The starting design was a 78-residue minibinder with three helices, set against the tetracycline resistance element mobilization regulatory protein RteC from Aquipluma nitroreducens. Nobody measured binding here: the structures and outcomes all came from computational prediction.

Target sequence: MLTVYLNNELVKLDKHPEEEQITVSFPKVKEIWTESKTDLVELLYALYELGCFNFGKISLIRLANYLENVFNISLGDVYRTYLSIRGRTNRTQFLDQLKERLIAKMNKDDQK

Starting binder: GLSPAERRAKRLFDELIRRAAAEAEDEEDEMIIGFVREDFERLLERSDGNEEDVRRLFLAPRDMSAFFERYAAAKRSQ

In silico complex, binder last:
């Protein structure tokens, strides 16, 4: 009953003409994410906290939906996954890997 | 001040949270509701009231309602 009531009120909001013109079209050829879902959620939270989408004016859930569509993956309950990440010994293990790989590339290129 | 559209979005969000809190069964539910509240409050705080910000804030209650539906479904399958 709550869901039906809220959906009816939200349908009224969805009839606003300006919103119909902001639909983003995703690519036909979809790249896939090959690391763990938890790794992508770690990246999601880092991007969200940095605020690099829409000048920081995007909700976590909206950004998660965007990444799901772009990477053709389901992230599930990102809040619960975040709690798992927060409970790890190394809370930023995937981000650390990203940083290390990029630095290694630059160090290699500097030695040419 | 909030624009009329922003006030409408906030009213729907407040109602969504109130009903989700009434249905909360354990501490994890309350924690998840708290995270969703923080997500919306941050978005509202950053809103400048311009056309793009209003559009983004306008969509938030729907996204969050859909999240609660998926959350409830996942919890039932445990």

Binder helix 2 lay along the target, with Met31, Ile32, Phe35 and Val36 against the target's Tyr79 and Leu83. Further along, the binder's Asp39 hydrogen bonded to target Tyr48, Tyr79 and the backbone of Leu60 and Ile61. Helix 3 reached target Ile61 through Met64 and Phe67, while helix 1 touched target Glu9 and Leu13 through Leu12. Every swap below was in the binder and was judged against the current lead, initially this design.

Trial 1 changed Val36 to Ala and Arg55 to Ala, and the predicted verdict was that binding worsened. Val36, in helix 2, had rested on target Tyr79, and Arg55, in helix 3, on target Ile22. Alanine offers less surface to either, but the variant could not be placed reliably, and neither swap could be singled out.

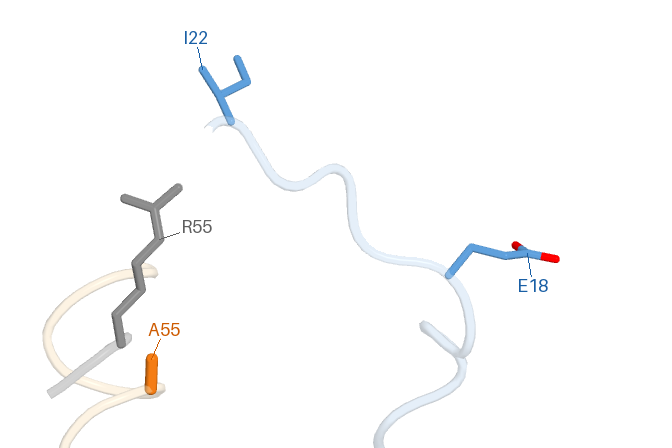
Arg55 to Ala near target Glu18 and Ile22, with the old side chain in gray, the new one in orange and target residues in blue. Dashes in these pictures mark polar contacts in a single prediction; the text goes by what most predictions agree on, which may be fewer bonds.

Trial 2 paired Arg8 to Ala with Phe35 to Lys, and the computed affinity trailed the current lead's by a wide margin. Arg8, in helix 1, had only grazed target Leu13, whereas Phe35 had packed against target Tyr79 and Leu83. No dependable pose emerged. A charge on that hydrophobic patch was the likelier culprit, though it was not tested alone.

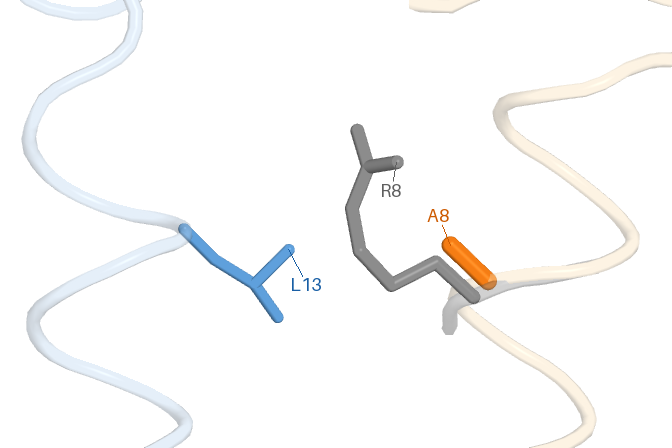
Arg8 to Ala beside target Leu13, with the variant overlaid on the earlier pose.

In trial 3, with Arg42 to Ile and Arg55 to Val, the binder was predicted to grip less tightly. Arg42, in helix 2, had lain against target Tyr48 and formed a salt bridge with target Glu49, which isoleucine cannot do. Valine also shortened the side chain that had reached target Ile22. Either loss might have mattered, and the new pose was too uncertain to tell.

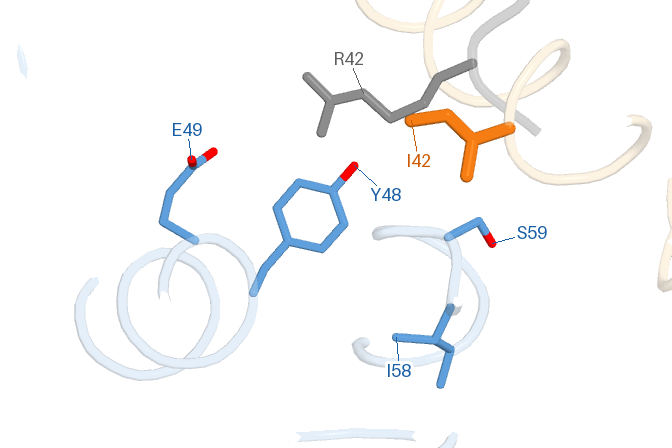
Arg42 to Ile among target Tyr48, Glu49, Ile58 and Ser59.

Trial 4 combined Arg8 to Tyr with Arg62 to Ile, which was expected to leave the binder far less able to bind. The binder's Arg62, in helix 3, had paired with target Asp14, despite sitting near the target's own Arg62. Isoleucine removed the attraction along with the repulsion, and tyrosine put a ring where Arg8 had hardly reached the target. With no trustworthy pose, the cause stayed open.

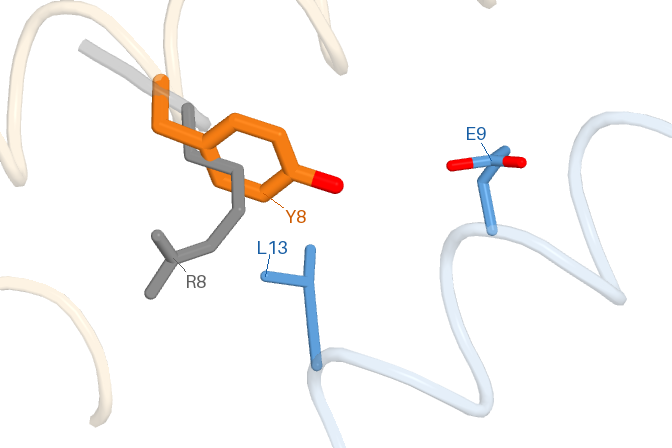
Arg8 to Tyr near target Glu9 and Leu13, with the variant overlaid on the earlier pose.

Trial 5 was Val36 to Met alone, and predicted affinity stood about level with the current lead's. Methionine packed on target Tyr79 as valine had, while a salt bridge from binder Arg70 to target Glu68 disappeared. The position apparently had room for a longer hydrophobic side chain but gained nothing from it, and the swap was not kept.

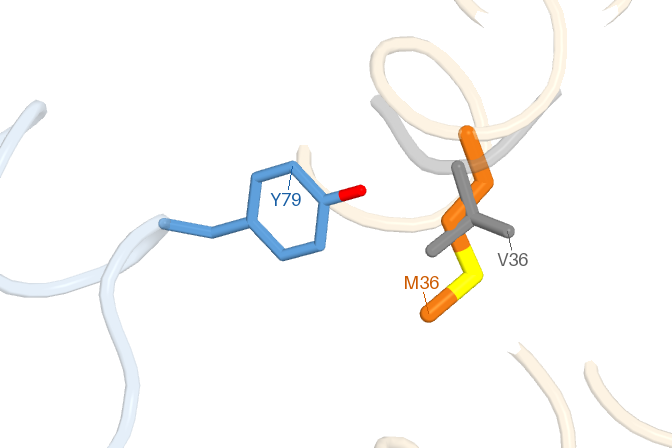
Val36 to Met against target Tyr79.

Trial 6 introduced Ile32 to Val and Pro61 to Val, which together were expected to strengthen the complex. Val32 kept isoleucine's contact with target Tyr79. In helix 3, Pro61 had merely brushed target Leu10, whereas Val61 packed against target Leu6. The pose shifted, bringing binder Leu16 onto target Leu2, Phe58 onto target Leu10 and Arg55 into a salt bridge with target Asp14, while the Arg70 bridge was lost. Replacing proline may have helped the helix settle against those leucines, although the swaps were not separated. Both went into the new current lead.

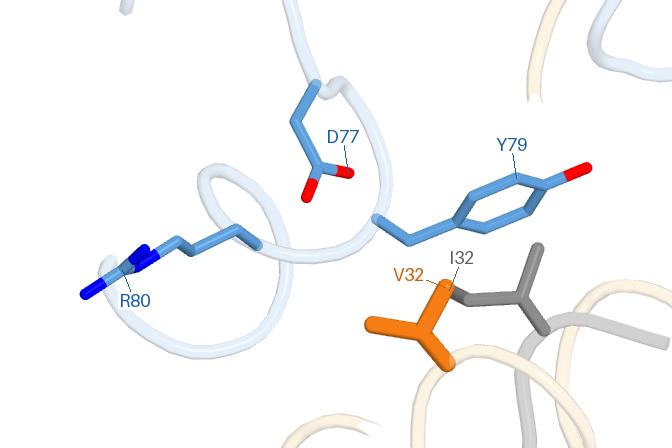
Ile32 to Val near target Asp77, Tyr79 and Arg80.

For trial 7, Leu12 to Tyr and Leu16 to Ile in helix 1, the computed verdict was that binding held roughly steady. Leu12 had touched target Leu2, Tyr5 and Leu6. Tyrosine gave up Leu2 but reached target Glu9 with a hydrogen bond, and Ile16 stayed on Leu2. Elsewhere, binder Arg62 gained a hydrogen bond to target Asn7 and Arg55 lost its salt bridge. The gains and losses seemed to cancel, and neither swap was kept.

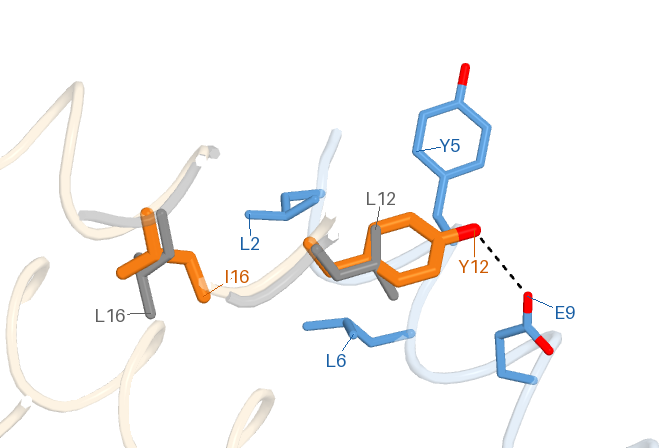
Leu12 to Tyr and Leu16 to Ile beside target Leu2, Tyr5, Leu6 and Glu9.

Trial 8 changed Phe35 to Ile and Met64 to Asn, and the predicted affinity trailed that of the current lead. Ile35 touched target Tyr79, Tyr82 and Leu83, just as phenylalanine had in the shifted pose. Asn64 traded methionine's packing on target Ile61 for a hydrogen bond to Tyr79, while binder Asp39 lost its own bond to that tyrosine. New polar contacts to target Arg80 did not make up the difference. Lost hydrophobic cover on Ile61 or a poor fit of the β-branched isoleucine could each have contributed.

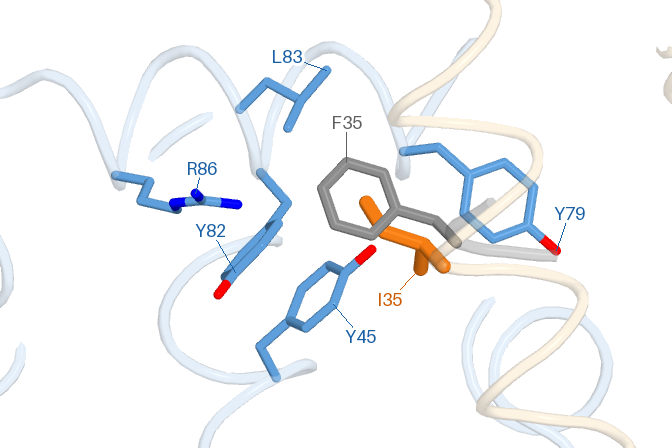
Phe35 to Ile among target Tyr45, Tyr79, Tyr82, Leu83 and Arg86.

In trial 9, the form carrying Arg42 to Val and Leu43 to Asp was modelled as gripping far less tightly. Valine could not replace the salt bridge to target Glu49, and aspartate put a charge where leucine had covered target Lys57 and Ile58 in a loop. The model found no convincing placement, so these remained plausible reasons only.

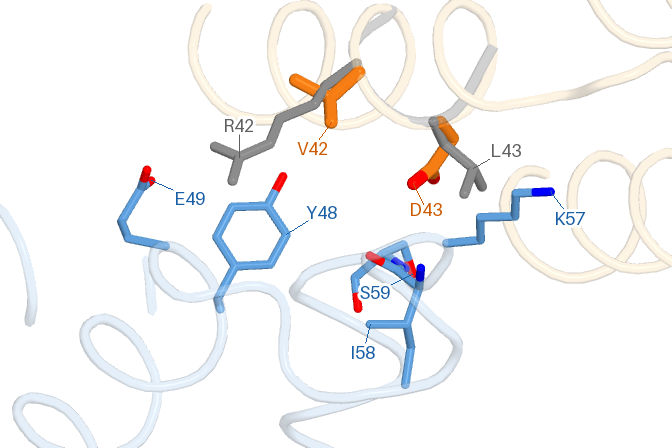
Leu43 to Asp and Arg42 to Val near target Tyr48, Glu49, Lys57, Ile58 and Ser59, overlaid on the earlier pose.

Trial 10 brought Asp39 to His and Val61 to Tyr, and the variant was predicted to be much less able to bind. Asp39 had hydrogen bonded to target Tyr48, Tyr79 and the Leu60 backbone, an arrangement suited to a compact carboxylate and hard for histidine to copy. Tyrosine may also have crowded target Leu6, where Val61 had sat. The pose was unreliable and the two effects could not be separated.

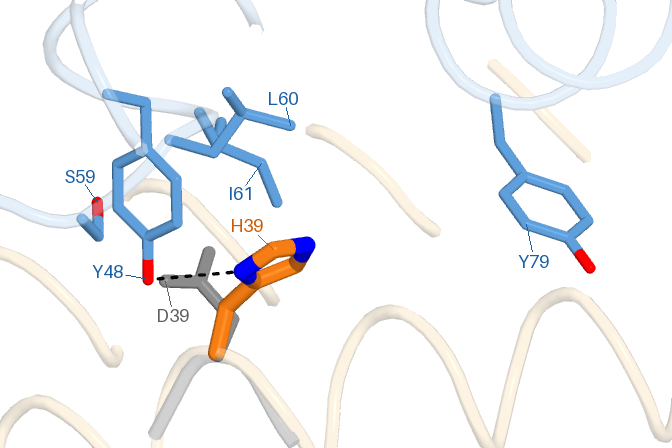
Asp39 to His among target Tyr48, Ser59, Leu60, Ile61 and Tyr79.

After trial 11, Leu12 to Ala and Leu59 to Glu, computed affinity stood above the current lead's. Ala12 retained only the contact with target Tyr5. Glu59, in helix 3, kept leucine's packing on target Leu10 and added a salt bridge to the target's Arg62. Binder Glu51 also settled on target Leu13, while Arg55 lost its bridge to target Asp14. Glutamate's ability to pack with its stem and pair with its tip was an appealing explanation, though alanine may have shared the credit. Both swaps were carried forward.

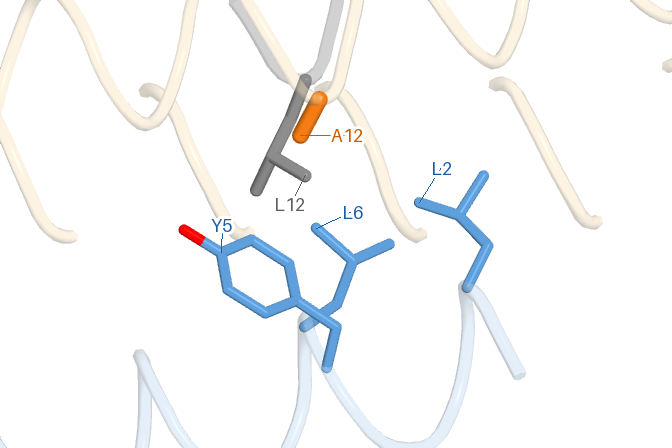
Leu12 to Ala beside target Leu2, Tyr5 and Leu6.

Trial 12 made Leu43 to Phe and Glu51 to Arg, a pair expected to weaken the complex greatly. Phe43 still touched target Lys57 and Ile58, but binder Arg56 lost its packing on Lys57 and Asp39 its packing on target Leu60. In helix 3, Arg51 stayed on target Leu13 and hydrogen bonded to the backbone there and at target Lys12, but gave up glutamate's salt bridge to target Lys15. The charge reversal and the bulkier ring were both reasonable suspects.

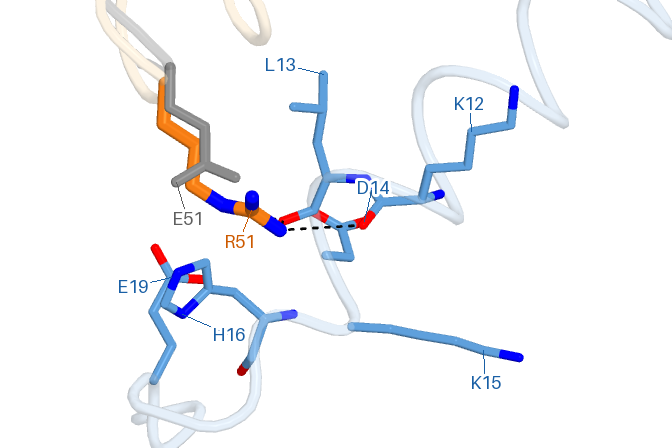
Glu51 to Arg near target Lys12, Leu13, Asp14, Lys15, His16 and Glu19.

For trial 13, Glu51 to Tyr and Glu59 to Arg, the predicted verdict was poorer binding. Tyr51 kept contact with target Leu13 and made backbone hydrogen bonds, but could not form the salt bridge with target Lys15. Arg59 left target Leu10 and lay against the target's Arg62, turning opposite charges into like ones. Binder Met64 gained packing on target Ile61, yet the result suggested that this basic surface preferred at least one of the glutamates.

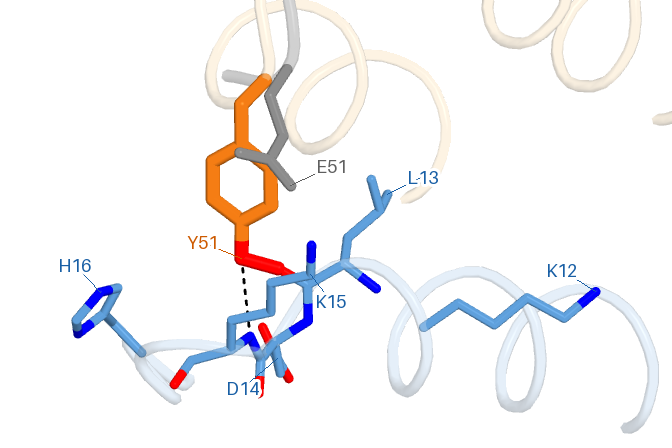
Glu51 to Tyr near target Lys12, Leu13, Asp14, Lys15 and His16.

Trial 14 was Phe35 to Leu alone, and its computed affinity far exceeded the current lead's. Leucine touched the same target residues, Tyr79, Tyr82 and Leu83, but new packing appeared around it: binder Val32 on target Arg80, Asp39 on Tyr79 and Asp63 on target Ile61. The smaller side chain probably let helix 2 sit more snugly. Size might not have been everything, since isoleucine had fared differently, albeit alongside another swap. Leu35 joined the current lead.

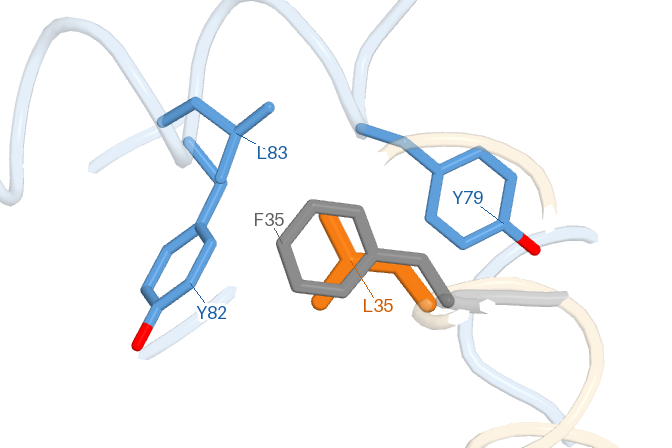
Phe35 to Leu against target Tyr79, Tyr82 and Leu83.

In trial 15, with Val32 to Asn and Arg62 to Tyr, the binder was predicted to hold the target far less tightly. Asn32 exchanged packing on target Arg80 for a hydrogen bond to target Asp77, and Tyr62 touched target Leu6 where arginine had touched Leu10. Binder Asp39 lost its bond to the backbone of target Ile61, and Met64 lost its packing on that residue. The pair thus seemed to disturb the center of the interface.

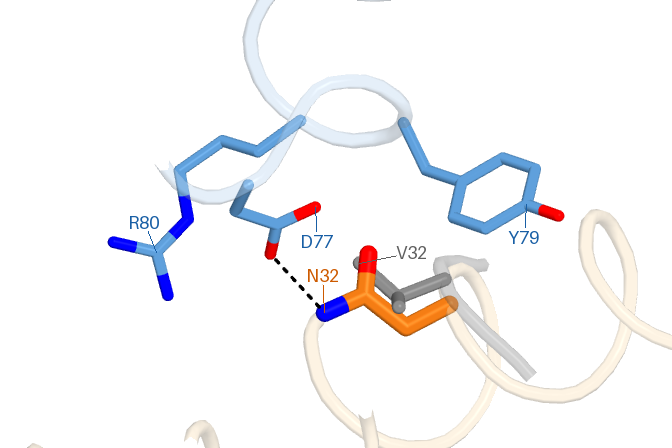
Val32 to Asn near target Asp77, Tyr79 and Arg80.

Trial 16, Arg19 to Lys, was expected to leave the binder about as able to bind as before. This helix 1 arginine had only skimmed target Leu2, and lysine made no lasting contact. Keeping the charge at such a peripheral position apparently changed little, and the swap was not kept.

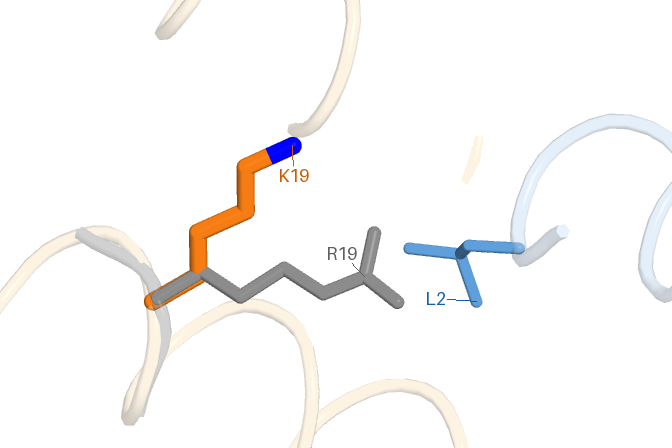
Arg19 to Lys near target Leu2.

After trial 17, Leu35 to Phe and Leu43 to His, predicted affinity stood far below the current lead's. Both new side chains kept their predecessors' partners, but binder Val32 came off target Arg80, and Asp39 lost its hydrogen bonds to target Tyr79 and the Ile61 backbone. Restoring phenylalanine undid the gain isolated in trial 14 and probably explained much of the drop, leaving histidine's share unknown.

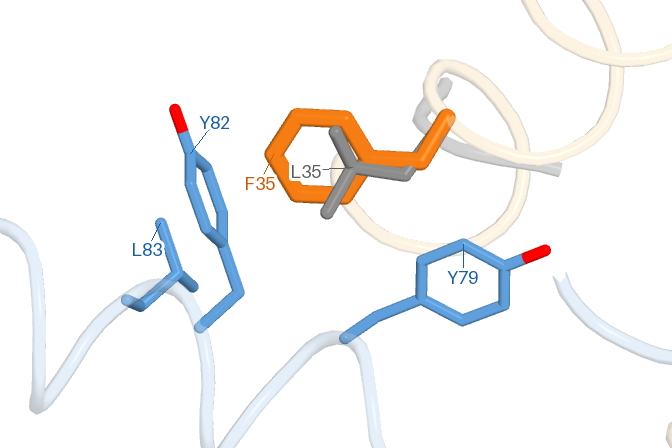
Leu35 to Phe against target Tyr79, Tyr82 and Leu83.

The best design overall came from trial 14 and carried Leu12 to Ala, Ile32 to Val, Phe35 to Leu, Leu59 to Glu and Pro61 to Val. It was predicted to bind far better than the start, with a confidently modelled interface.

Final binder: GLSPAERRAKRAFDELIRRAAAEAEDEEDEMVIGLVREDFERLLERSDGNEEDVRRLFEAVRDMSAFFERYAAAKRSQ

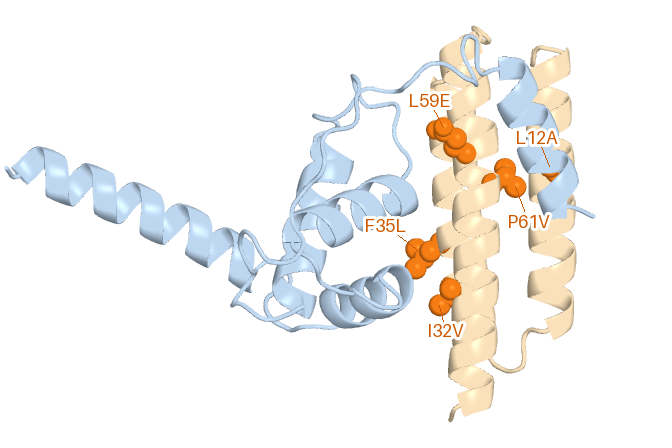
The whole final complex, with the target in pale blue, the binder in pale orange and the side chains that differ from the start as orange spheres.

The predictions favored a binder whose helix 2 fitted closely against target Tyr79, Tyr82 and Leu83. Leucine at binder position 35 had the clearest support, flanked by hydrophobic side chains at 32 and 36. The best design also kept Asp39 bonded to target Tyr79 and the backbone of Leu60 and Ile61, Arg42 paired with target Glu49, and Leu43 on target Lys57 and Ile58. On helix 3, the predictions favored Val61 and Phe58 against target Leu6, Met64 on target Ile61, and glutamates at 51 and 59 near target Lys15 and Arg62. Helix 1 was more forgiving at positions 12, 16 and 19.

The things to avoid, mostly inferred from paired swaps, were a ring or charge at binder positions 35 and 43, a large ring at 61, positive charge at 51 or 59, and the loss of Asp39 or Arg42. Trading hydrophobic packing for a new hydrogen bond, as at 32 and 64, also went with weaker predicted binding.